# Shaping a minibinder against a Chloroflexales histidine kinase domain protein

The target was a Chloroflexales protein containing a signal transduction histidine kinase dimerisation/phosphoacceptor domain, and the sequence used may represent a single domain of it. The site ran along its helices, a long, mostly hydrophobic surface with some polar and charged residues.

Target sequence: MSEPPVRQDPQQWDNLLPEQVIDTLIYEIYNPVSLLGNQLKRLTDDDDPISEEDYEAIFEQMHQAVRQLSRTVVHLKRYSEGQKQR

Starting minibinder, 94 residues: NHFKRMIRALELFKKVDNLNKDLMREFKKLPFKPAFQTGPAKRLIRKIGKNKKAAKKLRRRYRRRYRRRRRRRGDDEEEEEEEEEEEEEEEEED

Structure prediction before any mutation:
Amino acid sequence: MSEPPVRQDPQQWDNLLPEQVIDTLIYEIYNPVSLLGNQLKRLTDDDDPISEEDYEAIFEQMHQAVRQLSRTVVHLKRYSEGQKQR
Amino acid sequence: NHFKRMIRALELFKKVDNLNKDLMREFKKLPFKPAFQTGPAKRLIRKIGKNKKAAKKLRRRYRRRYRRRRRRRGDDEEEEEEEEEEEEEEEEED
Repeated sequence: MSEPPVRQDPQQWDNLLPEQVIDTLIYEIYNPVSLLGNQLKRLTDDDDPISEEDYEAIFEQMHQAVRQLSRTVVHLKRYSEGQKQR
Repeated sequence: NHFKRMIRALELFKKVDNLNKDLMREFKKLPFKPAFQTGPAKRLIRKIGKNKKAAKKLRRRYRRRYRRRRRRRGDDEEEEEEEEEEEEEEEEED
């Protein structure tokens, strides 16, 4: 009852229906995509000066988001290839 | 320094741009029906598109700044030395 949602083993998309894959994608990439958007907006805004320390934090956070999204792209490729073989 | 940060920023923005292209490409390959084009999935795809545009804009902006700084620093060097092949594909390990 007070147990948190069980995190699925990563990359078990083989048995997912396309609708479930969409839900999984939204769940996995919403935060990294939003984080990239926020940081890209800060970098684009010339009226908001960014300190050197803030630059380092922004790039590190974007790197982490890129790594998460890259893993998701790999899973998508595997799922797409599995669908073609069926 | 500033040059190293500009180079790292350009590499990061290139990775973001390529990542968003790959994500959109794979997303479109999925056998999704029109329902995929509505609601939360469509909004997420739009965010990915905005990120791609922003990354491309930042790449252009930082590339112009890099060229402007390089030109100011290397006016003398660039005139007589046109190849500074510093094979420092030095990757920060780990």

Every structure and binding outcome described here came from computational prediction, and none was measured.

At the start, binder helix 1 laid Leu12, Phe13, Leu19 and Leu23 along the target from Phe59 to Val73, and the following loop reached target Pro18 and Ile22. Binder helix 3 set Leu44, Ile48, Asn51 and Leu58 along the target from Ile26 to Thr44. Each variant was made from the best design so far and compared with it.

## Along the two long binder helices

Leu19Ala + Glu26Leu + Phe32Lys gave a poorer predicted binder than the starting design. Binder Leu19 had rested on target Val66 and Leu69, whereas alanine only grazed Val66, and Lys32 gave up the phenylalanine's hold on target Pro18 and Ile22. Binder Leu26 added target Val73 to its neighbours. The lost hydrophobic packing plausibly outweighed that gain, though the swaps were not separated.

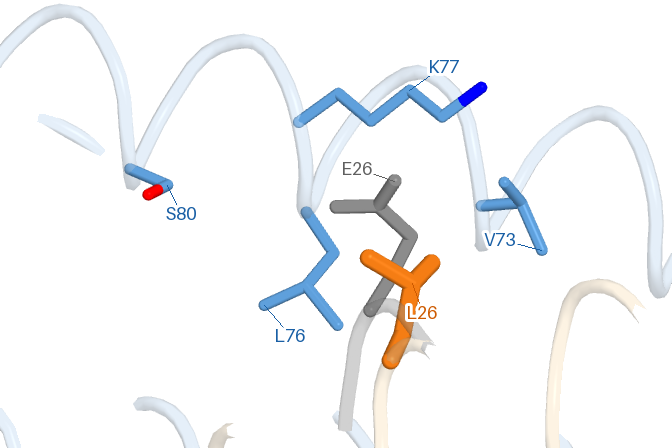
Glu26Leu beside target Val73, Leu76 and Lys77, with the old side chain gray, the new one orange and target residues blue. Each close-up shows one of several predicted models, with close polar atoms joined by dashes; the text counts only contacts that most of the models share.

Val16Ser + Ala41Asp + Lys47Arg ranked far worse, and the binder could not be placed reliably. Binder Val16 had lightly touched target Leu36, Leu40, Met62 and Val66, Ala41 had brushed target Ile26, and Lys47 had met target Val33 and Ser34. Burying a hydroxyl or a charge beside nonpolar groups is costly, which may explain the result.

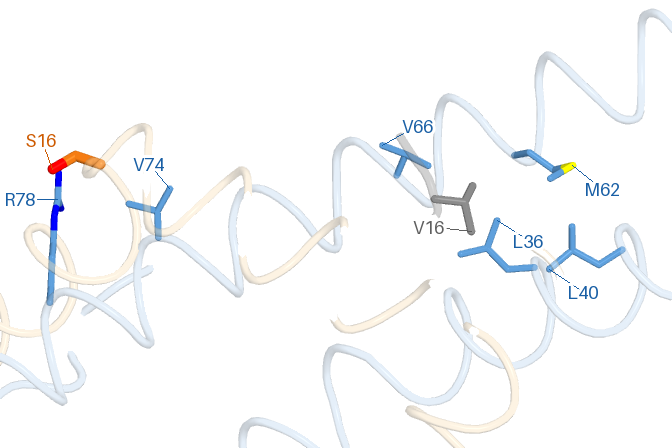
Val16Ser, laid onto the earlier design's pose, with target Leu36, Leu40, Met62 and Val66.

Leu58Phe alone was predicted to weaken binding greatly. The leucine, on binder helix 3, had fitted against target Leu40, Leu43 and Thr44, but with phenylalanine no dependable arrangement emerged. Both residues are hydrophobic, so the likely problem was the size and shape of the rigid ring.

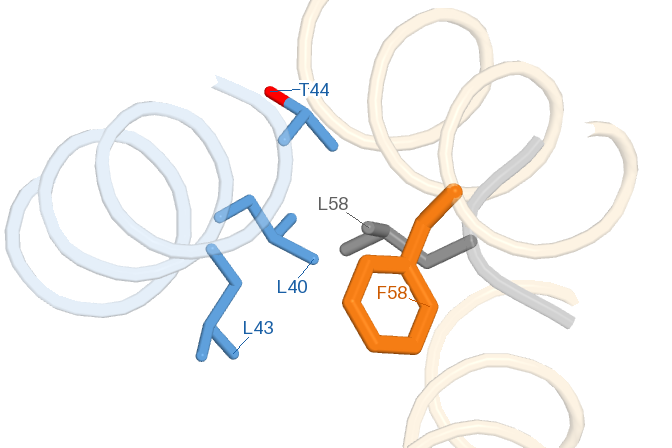
Leu58Phe with target Leu40, Leu43 and Thr44.

## Binder helix 1 beside target Phe59

Ala9Val came out behind in the prediction. Binder Ala9 had touched target Phe59, while valine lost that contact and only skimmed target Leu43, with binder Arg8 meeting the ring instead. Valine branches close to the backbone, which may have been awkward at this helical position.

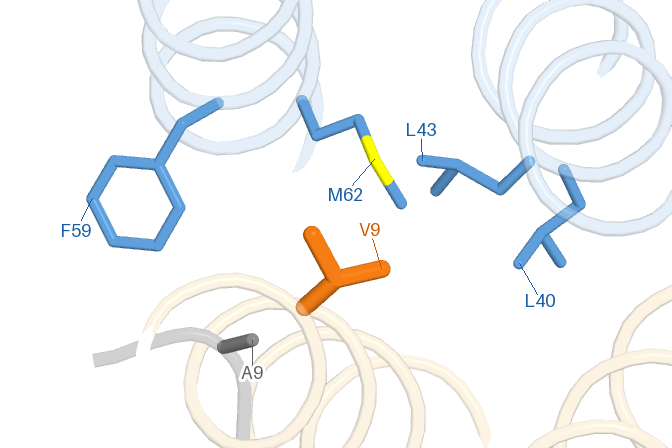
Ala9Val with target Leu40, Leu43, Phe59 and Met62.

Ala9Gln was a better predicted binder and became the best design so far. Glutamine kept the contact with target Phe59, binder Phe13 now reached that ring too, and binder Tyr62 gained a hydrogen bond to target Tyr55. Like alanine, glutamine suits a helix and is unbranched near the backbone, so shape seemed to matter more here than hydrophobicity.

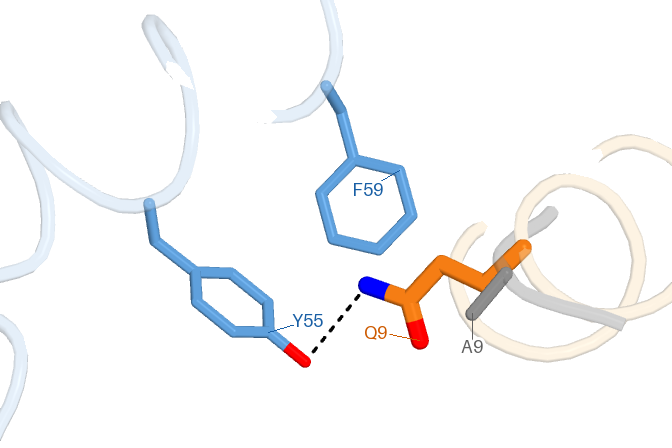
Ala9Gln with target Tyr55 and Phe59.

## Binder helix 3 near target Ile26

Leu12Ala + Leu44Phe + Ala54Phe was predicted to bind much more weakly, and its position on the target was uncertain. Binder Leu12 had covered target Phe59, Met62 and His63. On binder helix 3, Leu44 had nestled among target Ile26, Ile29, Tyr30 and Val33, and Ala54 had met target Leu40. The variant removed bulk from one packed position and added it at two others, and any of these could have spoiled the fit.

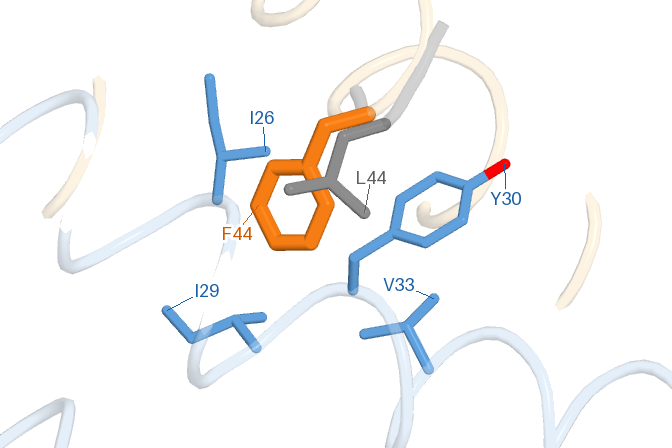
Leu44Phe with target Ile26, Ile29, Tyr30 and Val33.

With Ala41Gln, the design ranked worse. Glutamine packed against target Ile26, which alanine had hardly reached, and binder Asn51 gained a hydrogen bond to the backbone of target Gly37. Farther away, binder Leu19 lost target Ser70. These contacts did not clearly explain the result, a reminder that added contact need not improve a design.

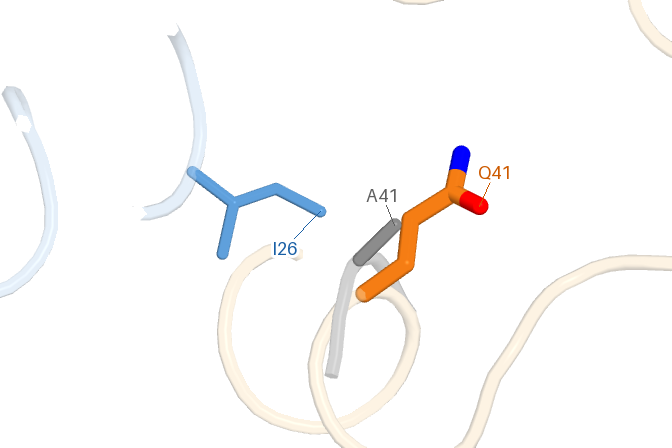
Ala41Gln beside target Ile26.

## The edges of the interface

Glu26Leu + Pro34Ser + Phe36Lys came out ahead in the prediction, and all three swaps were carried forward. Binder Leu26 lay against target Leu76 and Lys77 as glutamate had, perhaps better matching the leucine and the lysine's hydrocarbon stem. Positions 34 and 36, in binder helix 2, made no lasting target contact before or after. Nearby, however, binder Gln37 gained packing on target Ile22 and a hydrogen bond to the backbone of target Glu19, while binder Phe27 reached target Ile26. Helix 2 may have settled differently, but no single swap could be credited.

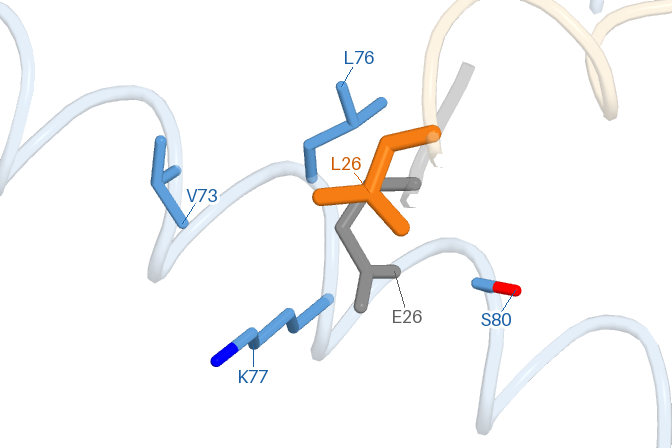
Glu26Leu with target Val73, Leu76, Lys77 and Ser80.

Asn1Ser + Lys47Gln + Ile48Val was predicted to bind more tightly and became the best design so far. Binder positions 47 and 48 both stayed on target Val33, although the lysine's hydrogen bond to target Ser34 disappeared, and binder position 1 remained uninvolved. Binder Leu23 gained target Ile29 and binder Ala35 gained target Ile22, while binder Leu19 and Leu23 left target Leu69. The shorter side chains may have allowed a small repacking across the interface.

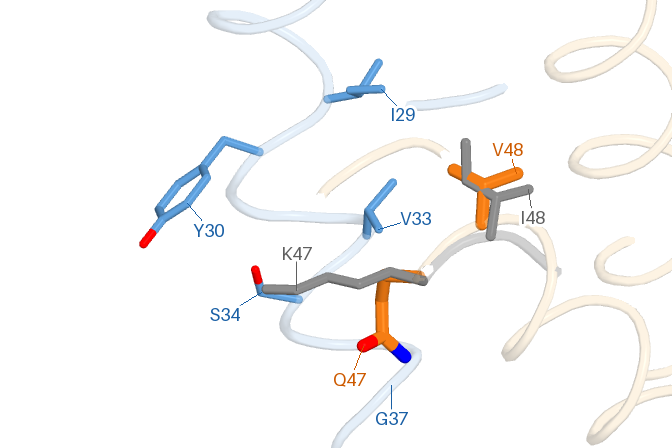
Lys47Gln + Ile48Val with target Ile29, Tyr30, Val33, Ser34 and Gly37.

Asn18Arg left predicted binding about the same and was not kept. Neither side chain at this position on binder helix 1 engaged the target steadily, so the added charge probably faced solvent.

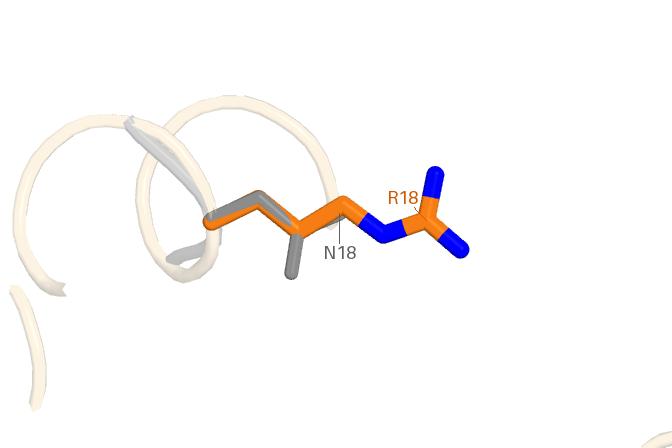
Asn18Arg, with no target residue close enough to be drawn.

## Binder helix 1 and its neighbours

Phe13Leu + Leu19Ala + Thr38Asn fell far behind in the prediction. Binder Phe13 had bridged two target helices through Leu40, Leu43, Phe59 and Met62, of which leucine kept only Phe59. Binder Ala19 lost the leucine's packing on target Val66, Ser70 and Val73, and Asn38, in a binder loop, made only glancing contacts. Shrinking two central side chains probably left the interface underfilled.

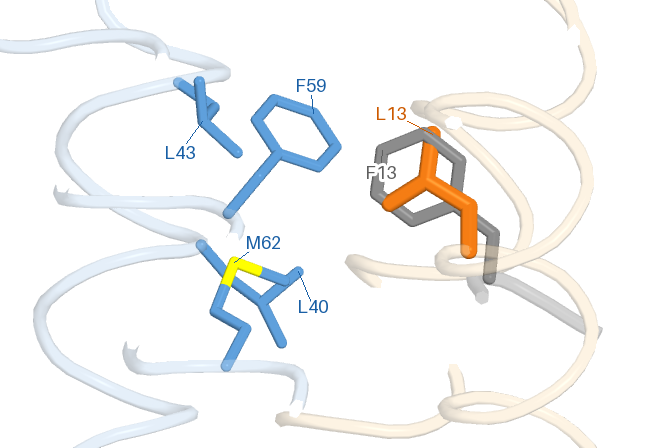
Phe13Leu with target Leu40, Leu43, Phe59 and Met62.

Leu12Val + Ala41Phe + Arg69Val was predicted to weaken binding. Binder Val12 still met target Phe59 and Met62 but no longer reached His63 or Val66. Binder Phe41 gained packing on target Ile22 and Ile26, and binder position 69 stayed off the interface. As with glutamine, a larger residue at binder position 41 added contact in a variant that ranked worse, though here the shortened residue 12 could also have been responsible.

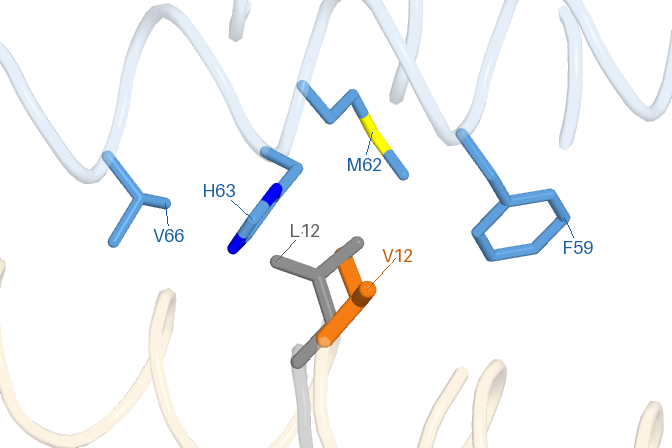
Leu12Val with target Phe59, Met62, His63 and Val66.

Phe13His + Phe27Leu + Leu58Phe produced a much poorer predicted binder. The smaller, more polar His13 only brushed the target patch that phenylalanine had filled. Binder residue 27 moved from target Leu25 to Ile29, and binder Phe58 met target Leu43 and Thr44 but lost Leu40. Since Leu58Phe had been damaging alone, the cost of the other swaps remained unclear.

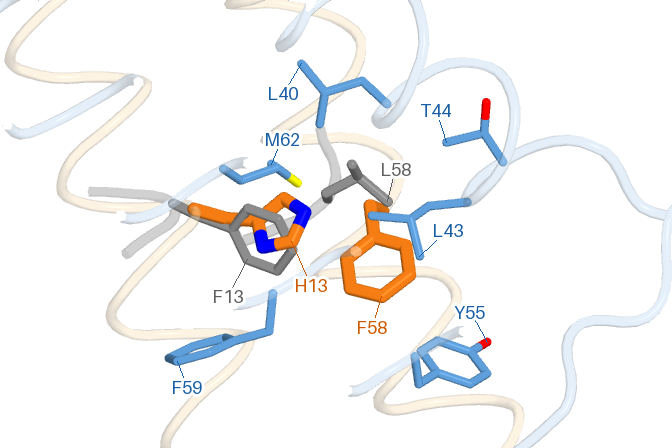
Phe13His + Leu58Phe with target Leu40, Leu43, Thr44, Tyr55, Phe59 and Met62.

Met24Ala + Lys52His + Arg60Lys ranked worse. None of these binder positions held a steady target contact before or after. Elsewhere, binder Phe32 lost target Pro18, while binder Leu19 and Phe27 gained target Leu69 and Ile29, respectively. The contacts offered no clear explanation.

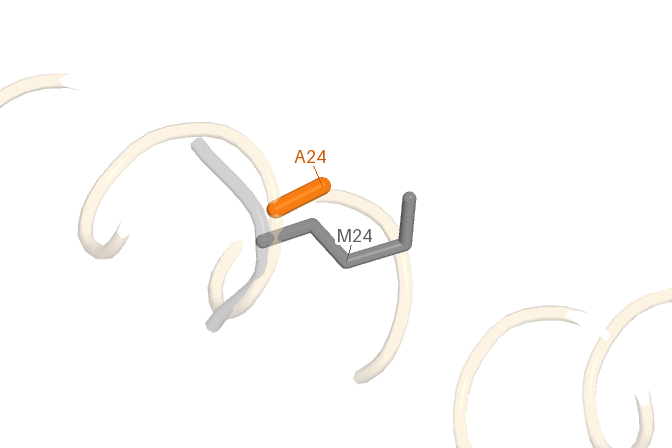
Met24Ala, with no target residue within drawing range.

## The patch around target Leu40 and Leu43

Leu58His was predicted to bind far more weakly. The binder leucine had sat against target Leu40 and Leu43, and with histidine the complex could not be modelled with confidence. A polar ring and a nonpolar ring had now each fared badly as single swaps, suggesting that this patch suited leucine's aliphatic shape.

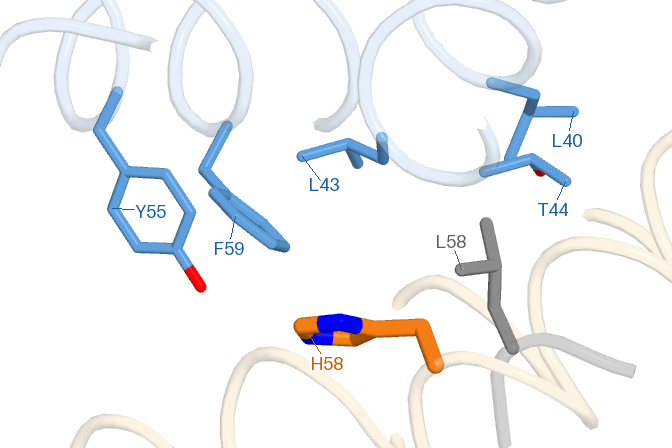
Leu58His, laid onto the earlier design's pose, with target Leu40, Leu43, Thr44, Tyr55 and Phe59.

Leu19Tyr + Ala55Val + Leu58Phe ranked far worse, with no trustworthy placement on the target. Binder Leu19 had lain along target Val66, Ser70 and Val73, while binder Ala55 and Leu58 had both faced target Leu40. All three swaps added bulk, so crowding was plausible, although Leu58Phe alone might have sufficed.

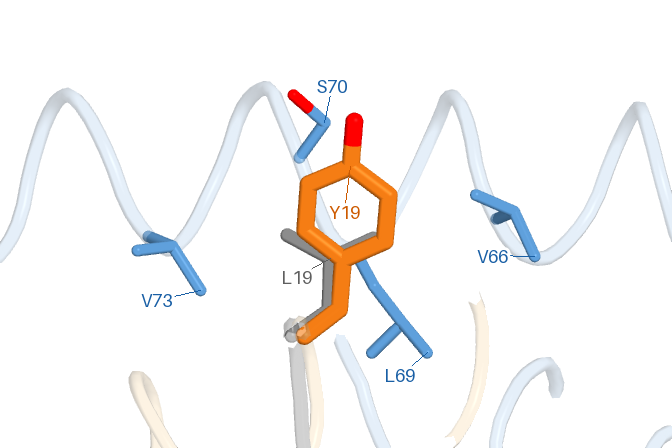
Leu19Tyr with target Val66, Leu69, Ser70 and Val73.

## The surface around target Leu76

Phe13Arg + Asn20Arg + Leu30Lys came out far behind in the prediction, and the binder shifted on the target. Binder Arg13 kept none of the phenylalanine's contacts, and Arg20 lost the asparagine's faint touch on target Leu36 and Leu69. In the binder loop, Leu30 had covered target Leu76 and Tyr79, whereas lysine merely grazed Ser80. These nonpolar surfaces probably could not compensate charged groups for the loss of surrounding water.

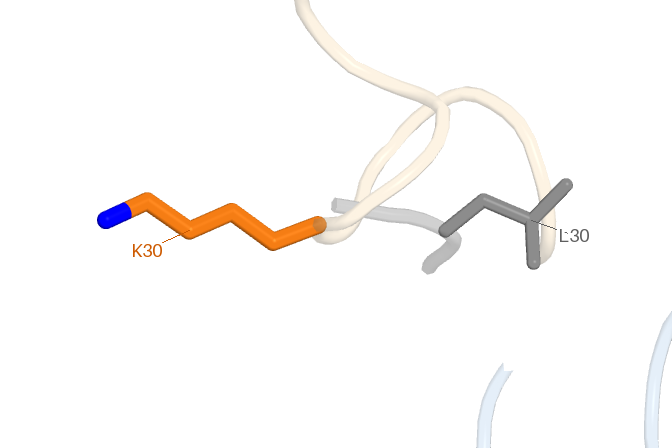
Leu30Lys, with the old binder laid onto the new pose and no target residue near enough to be drawn.

Leu26Val + Ala55Ser + Lys57Ile was a far poorer predicted binder. Local contacts changed little: binder Val26 still met target Leu76 and Lys77, Ser55 still skimmed target Leu40, and binder position 57 stayed unengaged. Elsewhere, binder Val16 and Leu23 lost target Leu36 and Ile29, respectively, and binder Asn51 lost its hydrogen bond to target Gly37. Valine and serine favor helices less than the residues they replaced, which may have contributed, but the local contacts did not explain so large a drop.

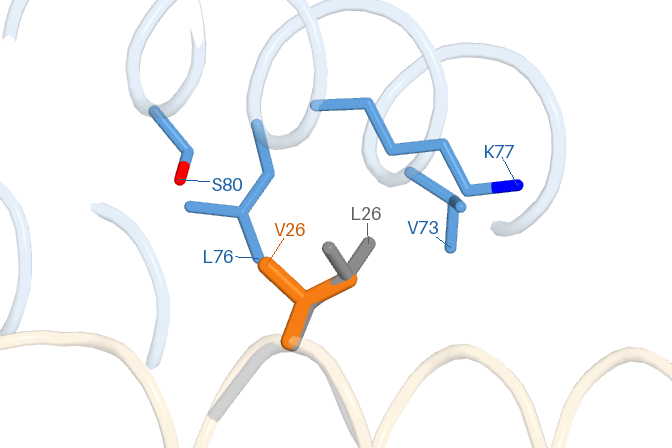
Leu26Val with target Val73, Leu76, Lys77 and Ser80.

## The whole interface

The best design overall carried Asn1Ser + Ala9Gln + Glu26Leu + Pro34Ser + Phe36Lys + Lys47Gln + Ile48Val. It ranked far better than the start, and its interface was predicted with confidence.

Final sequence: SHFKRMIRQLELFKKVDNLNKDLMRLFKKLPFKSAKQTGPAKRLIRQVGKNKKAAKKLRRRYRRRYRRRRRRRGDDEEEEEEEEEEEEEEEEED

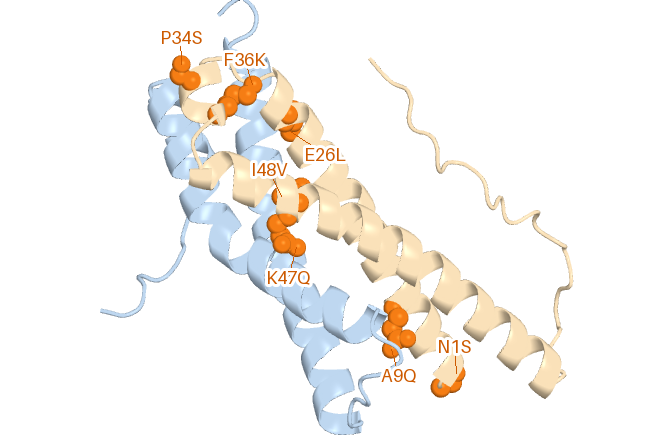
The final complex, with the target pale blue, the binder pale orange and side chains that differ from the start as orange spheres.

The predictions favored a long, closely fitted hydrophobic face. On binder helix 1, that meant a large nonpolar ring at Phe13 bridging two target helices, with leucines at 12, 19, 23 and 26 following the target from Phe59 to Lys77. Binder Leu30 and Phe32 extended that face into the loop. On binder helix 3, Leu44 filled the patch around target Ile29, and Leu58 covered target Leu40 and Leu43. Single swaps supported Leu58 directly, while the case for the others rested on contacts and combined swaps.

Polar binder residues had a place where they found partners: Asn51 with the target backbone, Tyr62 with target Tyr55, and Asp22 and Arg61 in salt bridges with target Lys77 and Asp46, respectively. The predictions also preferred glutamine to alanine or valine at binder position 9, and a small alanine at 41. They disfavored rings at binder position 58, along with combinations that shrank residues 12, 13 or 19, crowded already packed positions, or put charge against the target's hydrophobic surface.